Q: The target is a cryptochrome/photolyase family protein from Actinomycetes, possibly one domain of it: MHRRWLFADQLGPHFLARPDQPVLLVESTRVLARRRFHRQKAHLVLSALRHRARELGERCDHRVGATYREIVADYGEALEVPAPTSRPARRLVTGLPAVTVVPTPFTATSYEEFAAWADGRPAAGAG

The starting design is a 64-residue minibinder: MKEEKLEKFKKIYEKFENGEEVSDEEFKFAIESKDFIDEEFADNEDLEDFFIGLSIMSRILSSQ

A model of the two together, with the target as the first chain:
Amino acid sequence: MHRRWLFADQLGPHFLARPDQPVLLVESTRVLARRRFHRQKAHLVLSALRHRARELGERCDHRVGATYREIVADYGEALEVPAPTSRPARRLVTGLPAVTVVPTPFTATSYEEFAAWADGRPAAGAG
Amino acid sequence: MKEEKLEKFKKIYEKFENGEEVSDEEFKFAIESKDFIDEEFADNEDLEDFFIGLSIMSRILSSQ
Repeated sequence: MHRRWLFADQLGPHFLARPDQPVLLVESTRVLARRRFHRQKAHLVLSALRHRARELGERCDHRVGATYREIVADYGEALEVPAPTSRPARRLVTGLPAVTVVPTPFTATSYEEFAAWADGRPAAGAG
Repeated sequence: MKEEKLEKFKKIYEKFENGEEVSDEEFKFAIESKDFIDEEFADNEDLEDFFIGLSIMSRILSSQ
């Protein structure tokens, strides 16, 4: 099982293949530096990343650098990444040869969640 | 596309580059315009991390 690189919008536990999967979290200072975005919003994203890193503990490699590409291009081991939903993130990950894109749990499990709901056990519509 | 939208985005982007704070209204406009702006600058590697971050913030803060 390869280390899983998670973006800041992929911090839910369902983004791991197993609960003990090793993780890479990357802080891009070009993206998240206070001066480049609204201070409160950038701070919230940084806080979420750092909170998740603490939750994962020793399983988490938490890297900080200028850009995603700078950190990941020469990381030194094979990585897998759940398919990002934005075009720029997809262009980035598909251009890195040591990175394998895996199905997102939303895509892989959304059909099964819908099928379970349709079968009479409404997980989403129980309200 | 409309020159007015592109001009407004350029002013907001210049604030980001200069380290100036943007208002909540300006940030909302940048998020709402990101698909248009990404289409205009799809091959610009200098903006790669900026658009990735903008997309992430849009998804995380969508309850705003």

Where do they meet?

A: Binder helix 3 lies across a hydrophobic patch formed by target Phe7, Tyr68, Pro88, Ala89 and Leu92. All three binder helices touch target Phe37, in a loop that also carries Arg34, Arg35, Arg36 and His38. Target Asp9, Arg39, Arg69 and Arg91 form salt bridges with the binder. None of these binders has been made or tested; all structures and outcomes are computed.

Q: Is binding stronger or weaker with Ala42→Lys + Glu45→Pro + Gly53→Gln?

A: Stronger, by prediction, so all three carry forward. In binder helix 3, Gly53 only grazes target Val31, whereas glutamine reaches Val31, Leu32, Phe37 and Tyr68 and hydrogen-bonds to Tyr68. Binder position 42 loses its backbone hydrogen bond to target Arg91, and position 45 makes no lasting contact either way. Filling the space beside glycine may explain the gain, though no variant isolates it.

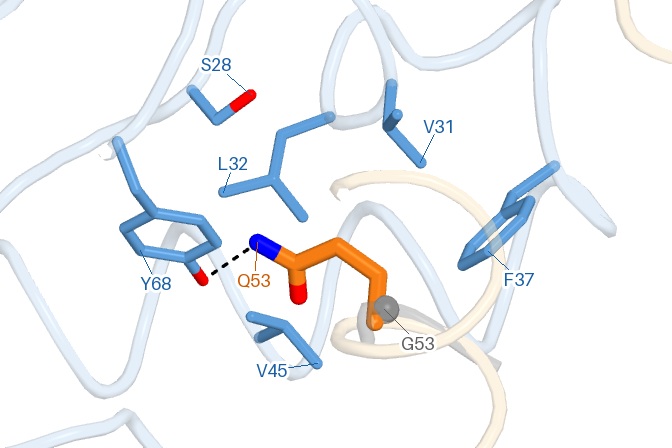
Gly53→Gln near target Val31, Leu32, Phe37 and Tyr68, with the old residue gray, the new one orange and target residues blue. The close-ups each come from a single predicted structure, whose polar contacts are dashed; a bond that most other predictions lack is treated as absent in the text.

Q: Where does Ile52→Gln + Leu54→Met land relative to the best design so far?

A: Far below it, with no reliable binding arrangement predicted. Binder Ile52 sits among target Phe7, Tyr68, Pro88, Ala89 and Leu92, while binder Leu54 only brushes target Phe37. Burying a polar amide in that hydrophobic patch is the likelier cost.

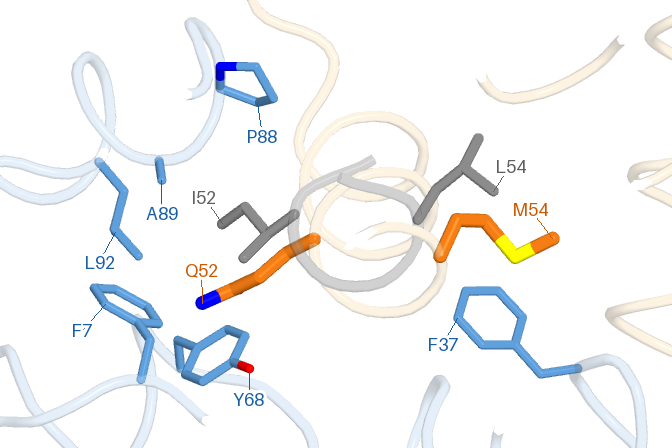
Ile52→Gln + Leu54→Met, laid onto the earlier pose, with target Phe7, Phe37, Tyr68 and Pro88.

Q: Does Glu20→Phe + Asp46→Pro + Met57→Ser improve binding?

A: No, predicted binding is worse, and the binder's placement becomes uncertain. Binder Asp46 pairs with target Arg30, and binder Met57 rests against target Phe37, Lys41, Ala42 and Val45. Proline removes the charge and serine most of the nonpolar surface, so either could hurt. Binder Glu20, in a loop, has no regular partner to lose.

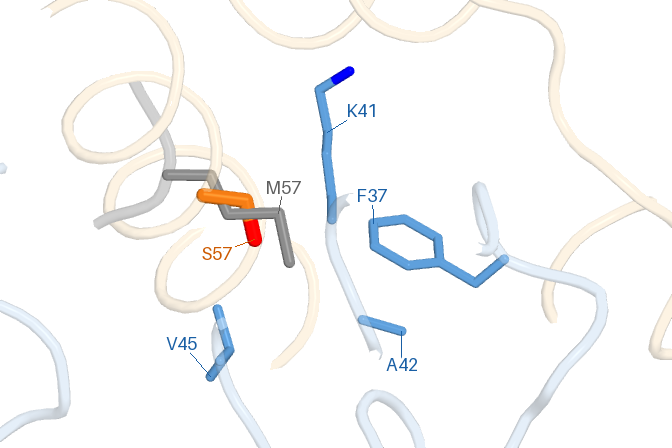
Met57→Ser beside target Phe37, Lys41, Ala42 and Val45.

Q: Does the Glu17→Asp + Asp24→Leu variant bind more tightly or more loosely?

A: More loosely in the prediction, without a dependable pose. Asp24, in binder helix 2, has a hydrogen bond to target His38 and a salt bridge to Lys41, neither of which a leucine side chain can supply. Binder Glu17 only skims target Arg36, though shortening it may also matter.

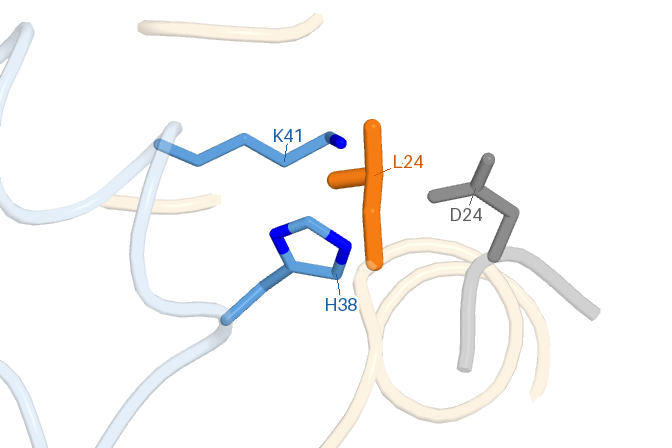
Asp24→Leu, laid onto the earlier pose, with target His38 and Lys41.

Q: How does Gly19→Thr + Ser23→Gln alter recognition of the target?

A: Predicted recognition is essentially unchanged, and neither is kept. Both lie in a binder loop at the interface's edge. Position 19 grazes the target's arginine-rich loop before and after, and position 23 gives up a faint touch on target His38, so little seems at stake.

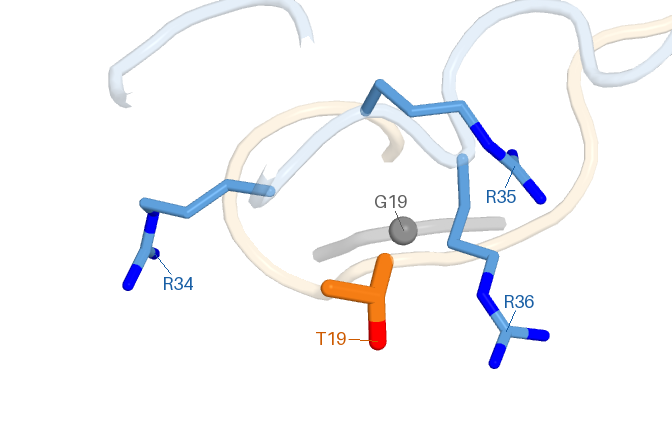
Gly19→Thr near target Arg34, Arg35 and Arg36.

Q: Stronger or weaker with Ser23→Asp + Phe50→Ala?

A: Much weaker, as computed, with no clear docking position. Phe50, in binder helix 3, lies against target Phe37, and alanine probably leaves a gap there. Binder Ser23 hardly reaches target His38, but the added charge cannot be ruled out as a cause.

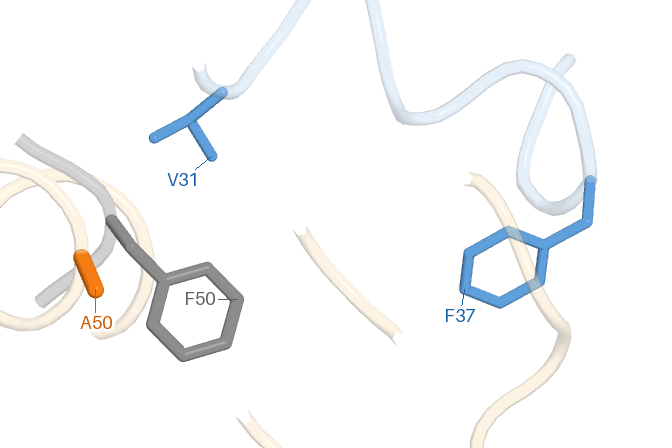
Phe50→Ala beside target Val31 and Phe37.

Q: Where does Ile52→Trp + Arg59→Ser land against the best design so far?

A: Far below it in predicted binding, and its pose is unresolved. Tryptophan may be too bulky for the patch that binder Ile52 occupies, while serine cannot reproduce binder Arg59's salt bridge to target Asp9. Either helix 3 substitution could be responsible.

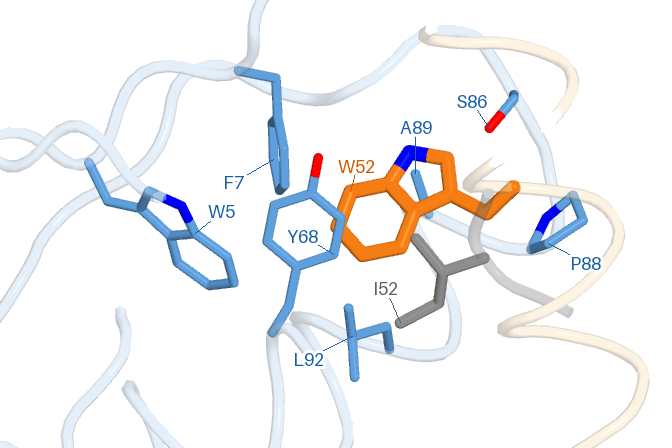
Ile52→Trp among target Phe7, Tyr68, Pro88, Ala89 and Leu92.

Q: Does Glu20→Pro + Lys42→Tyr + Asp46→Asn make it bind better?

A: No, modelled binding stays about the same, and the variant is set aside. Binder Tyr42 leans on target Arg91, which lysine only grazes, but binder Asn46 loses the salt bridge to target Arg30. Position 20 still has no steady partner. These and other gains and losses appear to cancel.

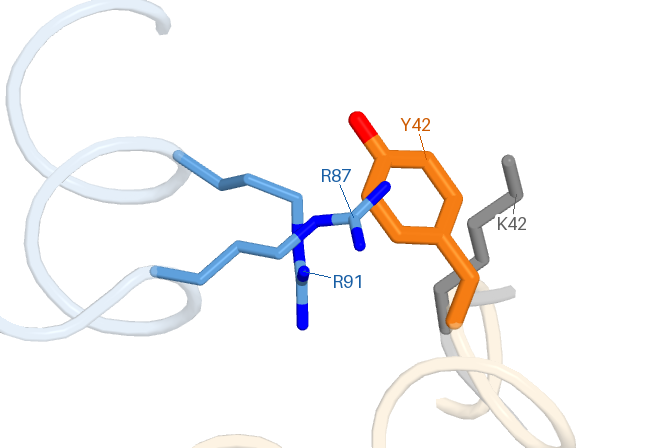
Lys42→Tyr near target Arg87 and Arg91.

Q: Does Phe16→Glu + Phe51→Leu hold the target more tightly or more loosely?

A: Far more tightly, by prediction, making this the best design so far. Glu16, in binder helix 1, keeps phenylalanine's contact with target Arg36 and Phe37 and adds hydrogen bonds to their backbone. An acid plausibly suits that positively charged loop. Binder Leu51 stays on target Pro88 and may share the credit. The gain comes despite losing the bonds from binder Asp46 to target Arg30 and from binder Gln53 to target Tyr68.

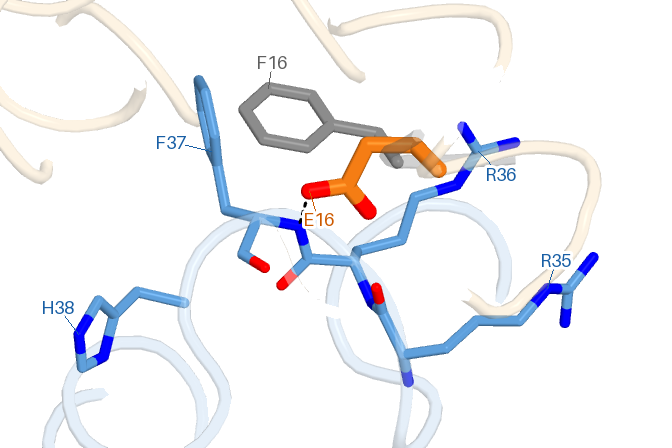
Phe16→Glu beside target Arg35, Arg36, Phe37 and His38.

Q: What does Leu51→Glu + Ser63→Lys do to recognition?

A: Predicted recognition worsens sharply, leaving no trustworthy pose. Binder Leu51 covers the nonpolar ring of target Pro88, where a carboxylate would probably shed water without gaining a partner. Ser63, in the binder's tail, has no persistent contact and seems less likely to be the cause.

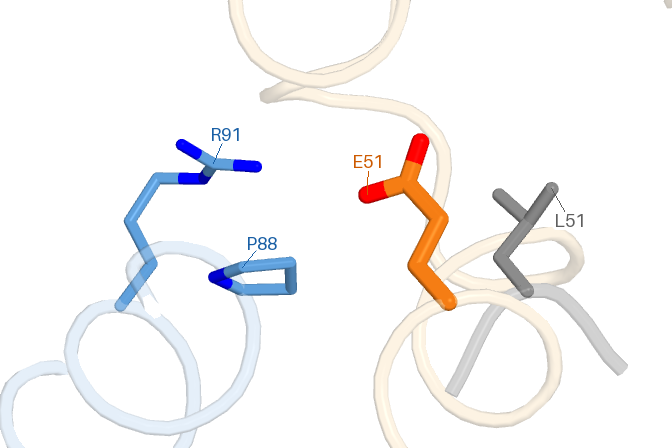
Leu51→Glu near target Pro88 and Arg91.

Q: Which word fits binding with Glu16→Pro + Glu17→Ala, stronger or weaker?

A: Weaker, by a large predicted margin. Binder Pro16 touches target Arg34, Arg36 and Phe37 but lacks glutamate's hydrogen bonds to the loop backbone. Position 17 merely shifts a light touch from target Arg35 to Arg34. Removing two acids beside these arginines probably hurts, and proline may also distort helix 1.

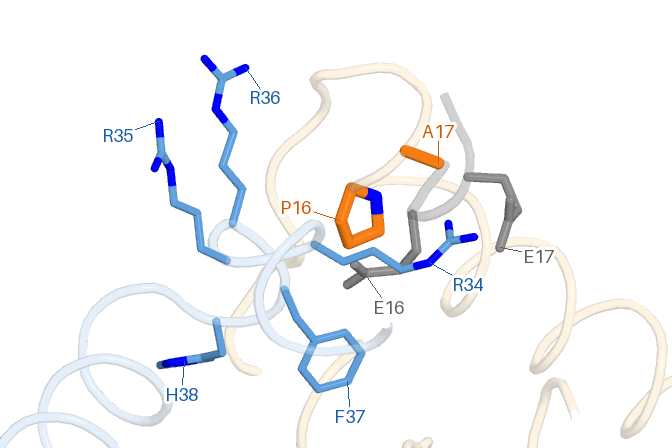
Glu16→Pro + Glu17→Ala beside target Arg34 through His38.

Q: Where does Phe27→Leu + Leu51→Phe + Leu54→Phe fall relative to the best design so far?

A: Far below it, as modelled. In binder helix 2, Phe27 spans target Phe37, His38 and Lys41, whereas leucine reaches only Phe37. Polar links to target His38 and Arg39 also vanish. Binder positions 51 and 54 keep their partners, target Pro88 and Phe37, so reduced coverage at 27 is one plausible cause, with the added bulk another.

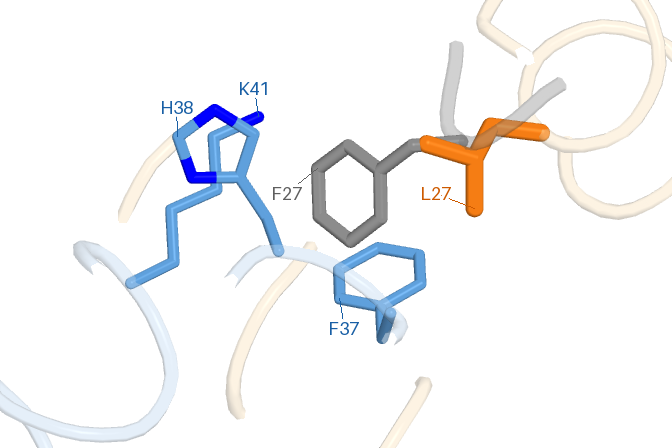
Phe27→Leu beside target Phe37, His38 and Lys41.

Q: Does binding go up with Asp49→Gln + Leu54→Glu + Ser62→Leu?

A: No, it is predicted to fall steeply, with no settled placement. Binder Asp49 hydrogen-bonds to target Ser28 and the Tyr68 backbone, a geometry the longer glutamine may miss. Binder Glu54 puts a charge where leucine meets target Phe37. Binder Ser62 has no stable contact to lose.

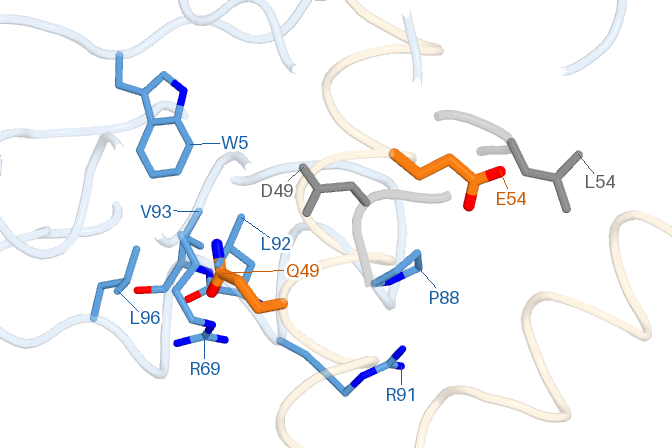
Asp49→Gln + Leu54→Glu, laid onto the earlier pose, with target Arg69, Pro88, Arg91 and Leu92.

Q: Is binding tighter or looser with Val22→Ile + Phe50→Val?

A: Tighter in the prediction, and both carry forward. Binder loop position 22 stays on target Phe37, while binder Val50 keeps that same contact and adds target Arg36. Binder Phe9 now reaches target Phe37 too. Binder Glu16 trades its bond to the target Arg36 backbone for a salt bridge with that residue and a backbone hydrogen bond to Arg34. The pair may let the target loop settle more snugly, even though binder Asp24 loses its bond to target His38.

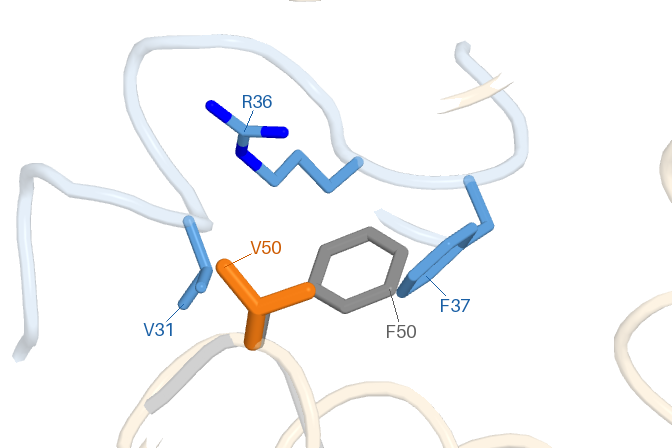
Phe50→Val near target Val31, Arg36 and Phe37.

Q: How does recognition respond to Glu16→Ile + Ser23→Thr?

A: It is predicted to worsen. Binder Ile16 still touches target Arg36, but the salt bridge is gone, as are the backbone hydrogen bonds from binder positions 16 and 17 to target Arg34. Binder Thr23 adds only a glancing contact with target His38. The lost polar links are the likely cost.

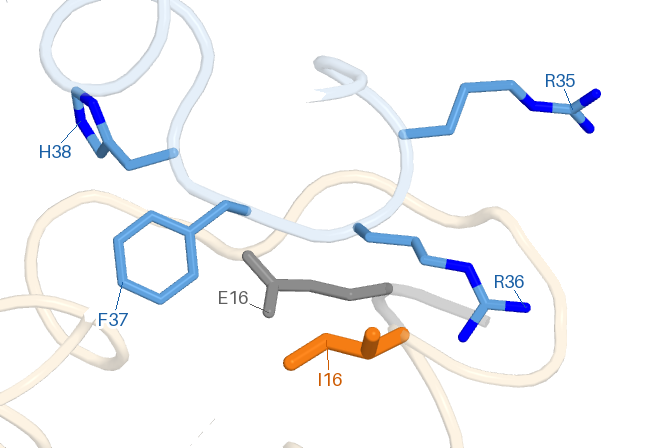
Glu16→Ile beside target Arg35, Arg36, Phe37 and His38.

Q: Stronger or weaker with Glu14→Lys + Phe41→Tyr + Ser62→Ala?

A: Weaker, as computed. Binder positions 14 and 41 have no steady target contact before or after, and Ala62 loses only a faint touch on target Thr109, so their contacts do not explain the drop. Elsewhere, hydrogen bonds to target Arg34 and Thr85 disappear, suggesting an indirect effect.

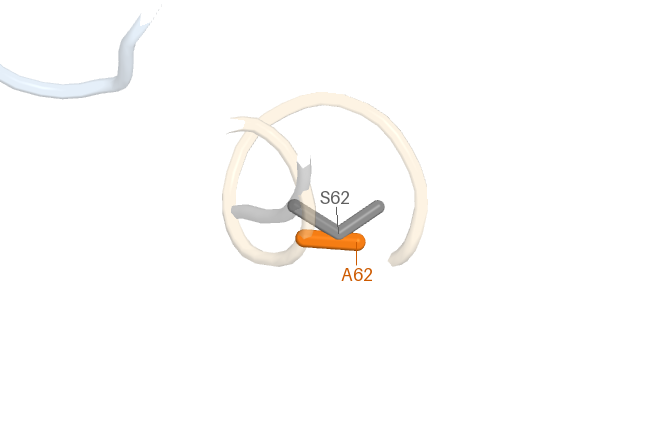
Ser62→Ala, with no target residue close enough to be drawn.

Q: Which design is best overall?

A: The one carrying Phe16→Glu + Val22→Ile + Ala42→Lys + Glu45→Pro + Phe50→Val + Phe51→Leu + Gly53→Gln. Its interface is confidently modelled, and it is predicted to bind far better than the start. Its sequence is: MKEEKLEKFKKIYEKEENGEEISDEEFKFAIESKDFIDEEFKDNPDLEDVLIQLSIMSRILSSQ

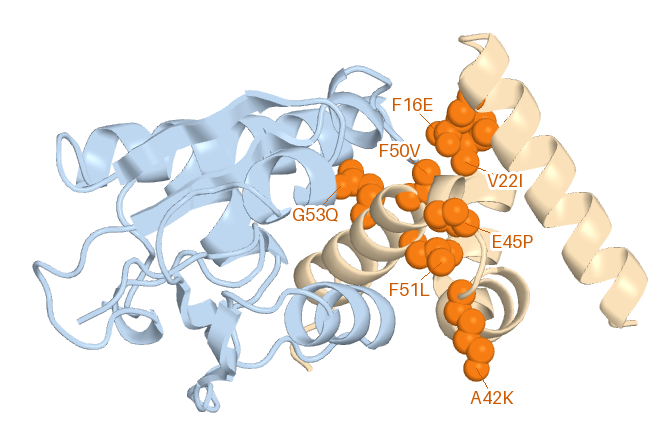
The final complex, with the target pale blue, the binder pale orange and side chains that differ from the start as orange spheres.

Q: What does this target want from a binder?

A: Since the substitutions come in groups, each position's role is inferred. The predictions favor a hydrophobic enclosure for target Phe37, built from binder Phe9, Ile12, Ile22, Phe27, Ala30, Val50 and Leu54, with Gln53 alongside. They also favor medium-sized aliphatic side chains at binder 51 and 52, against target Pro88 and the adjoining patch, and a long nonpolar one at 57.

Around that core they favor matched polar groups: binder Glu16 at the target's arginine-rich loop, binder Asp49 at target Ser28 and Tyr68, and binder Arg59 opposite target Asp9.

Variants are predicted to fare worse when they put polar or charged groups at binder 51, 52, 54 or 57, tryptophan at 52 or leucine at 27, or remove the acids at 16, 24 or 49. At position 50, valine appears to give enough nonpolar surface, while alanine probably gives too little.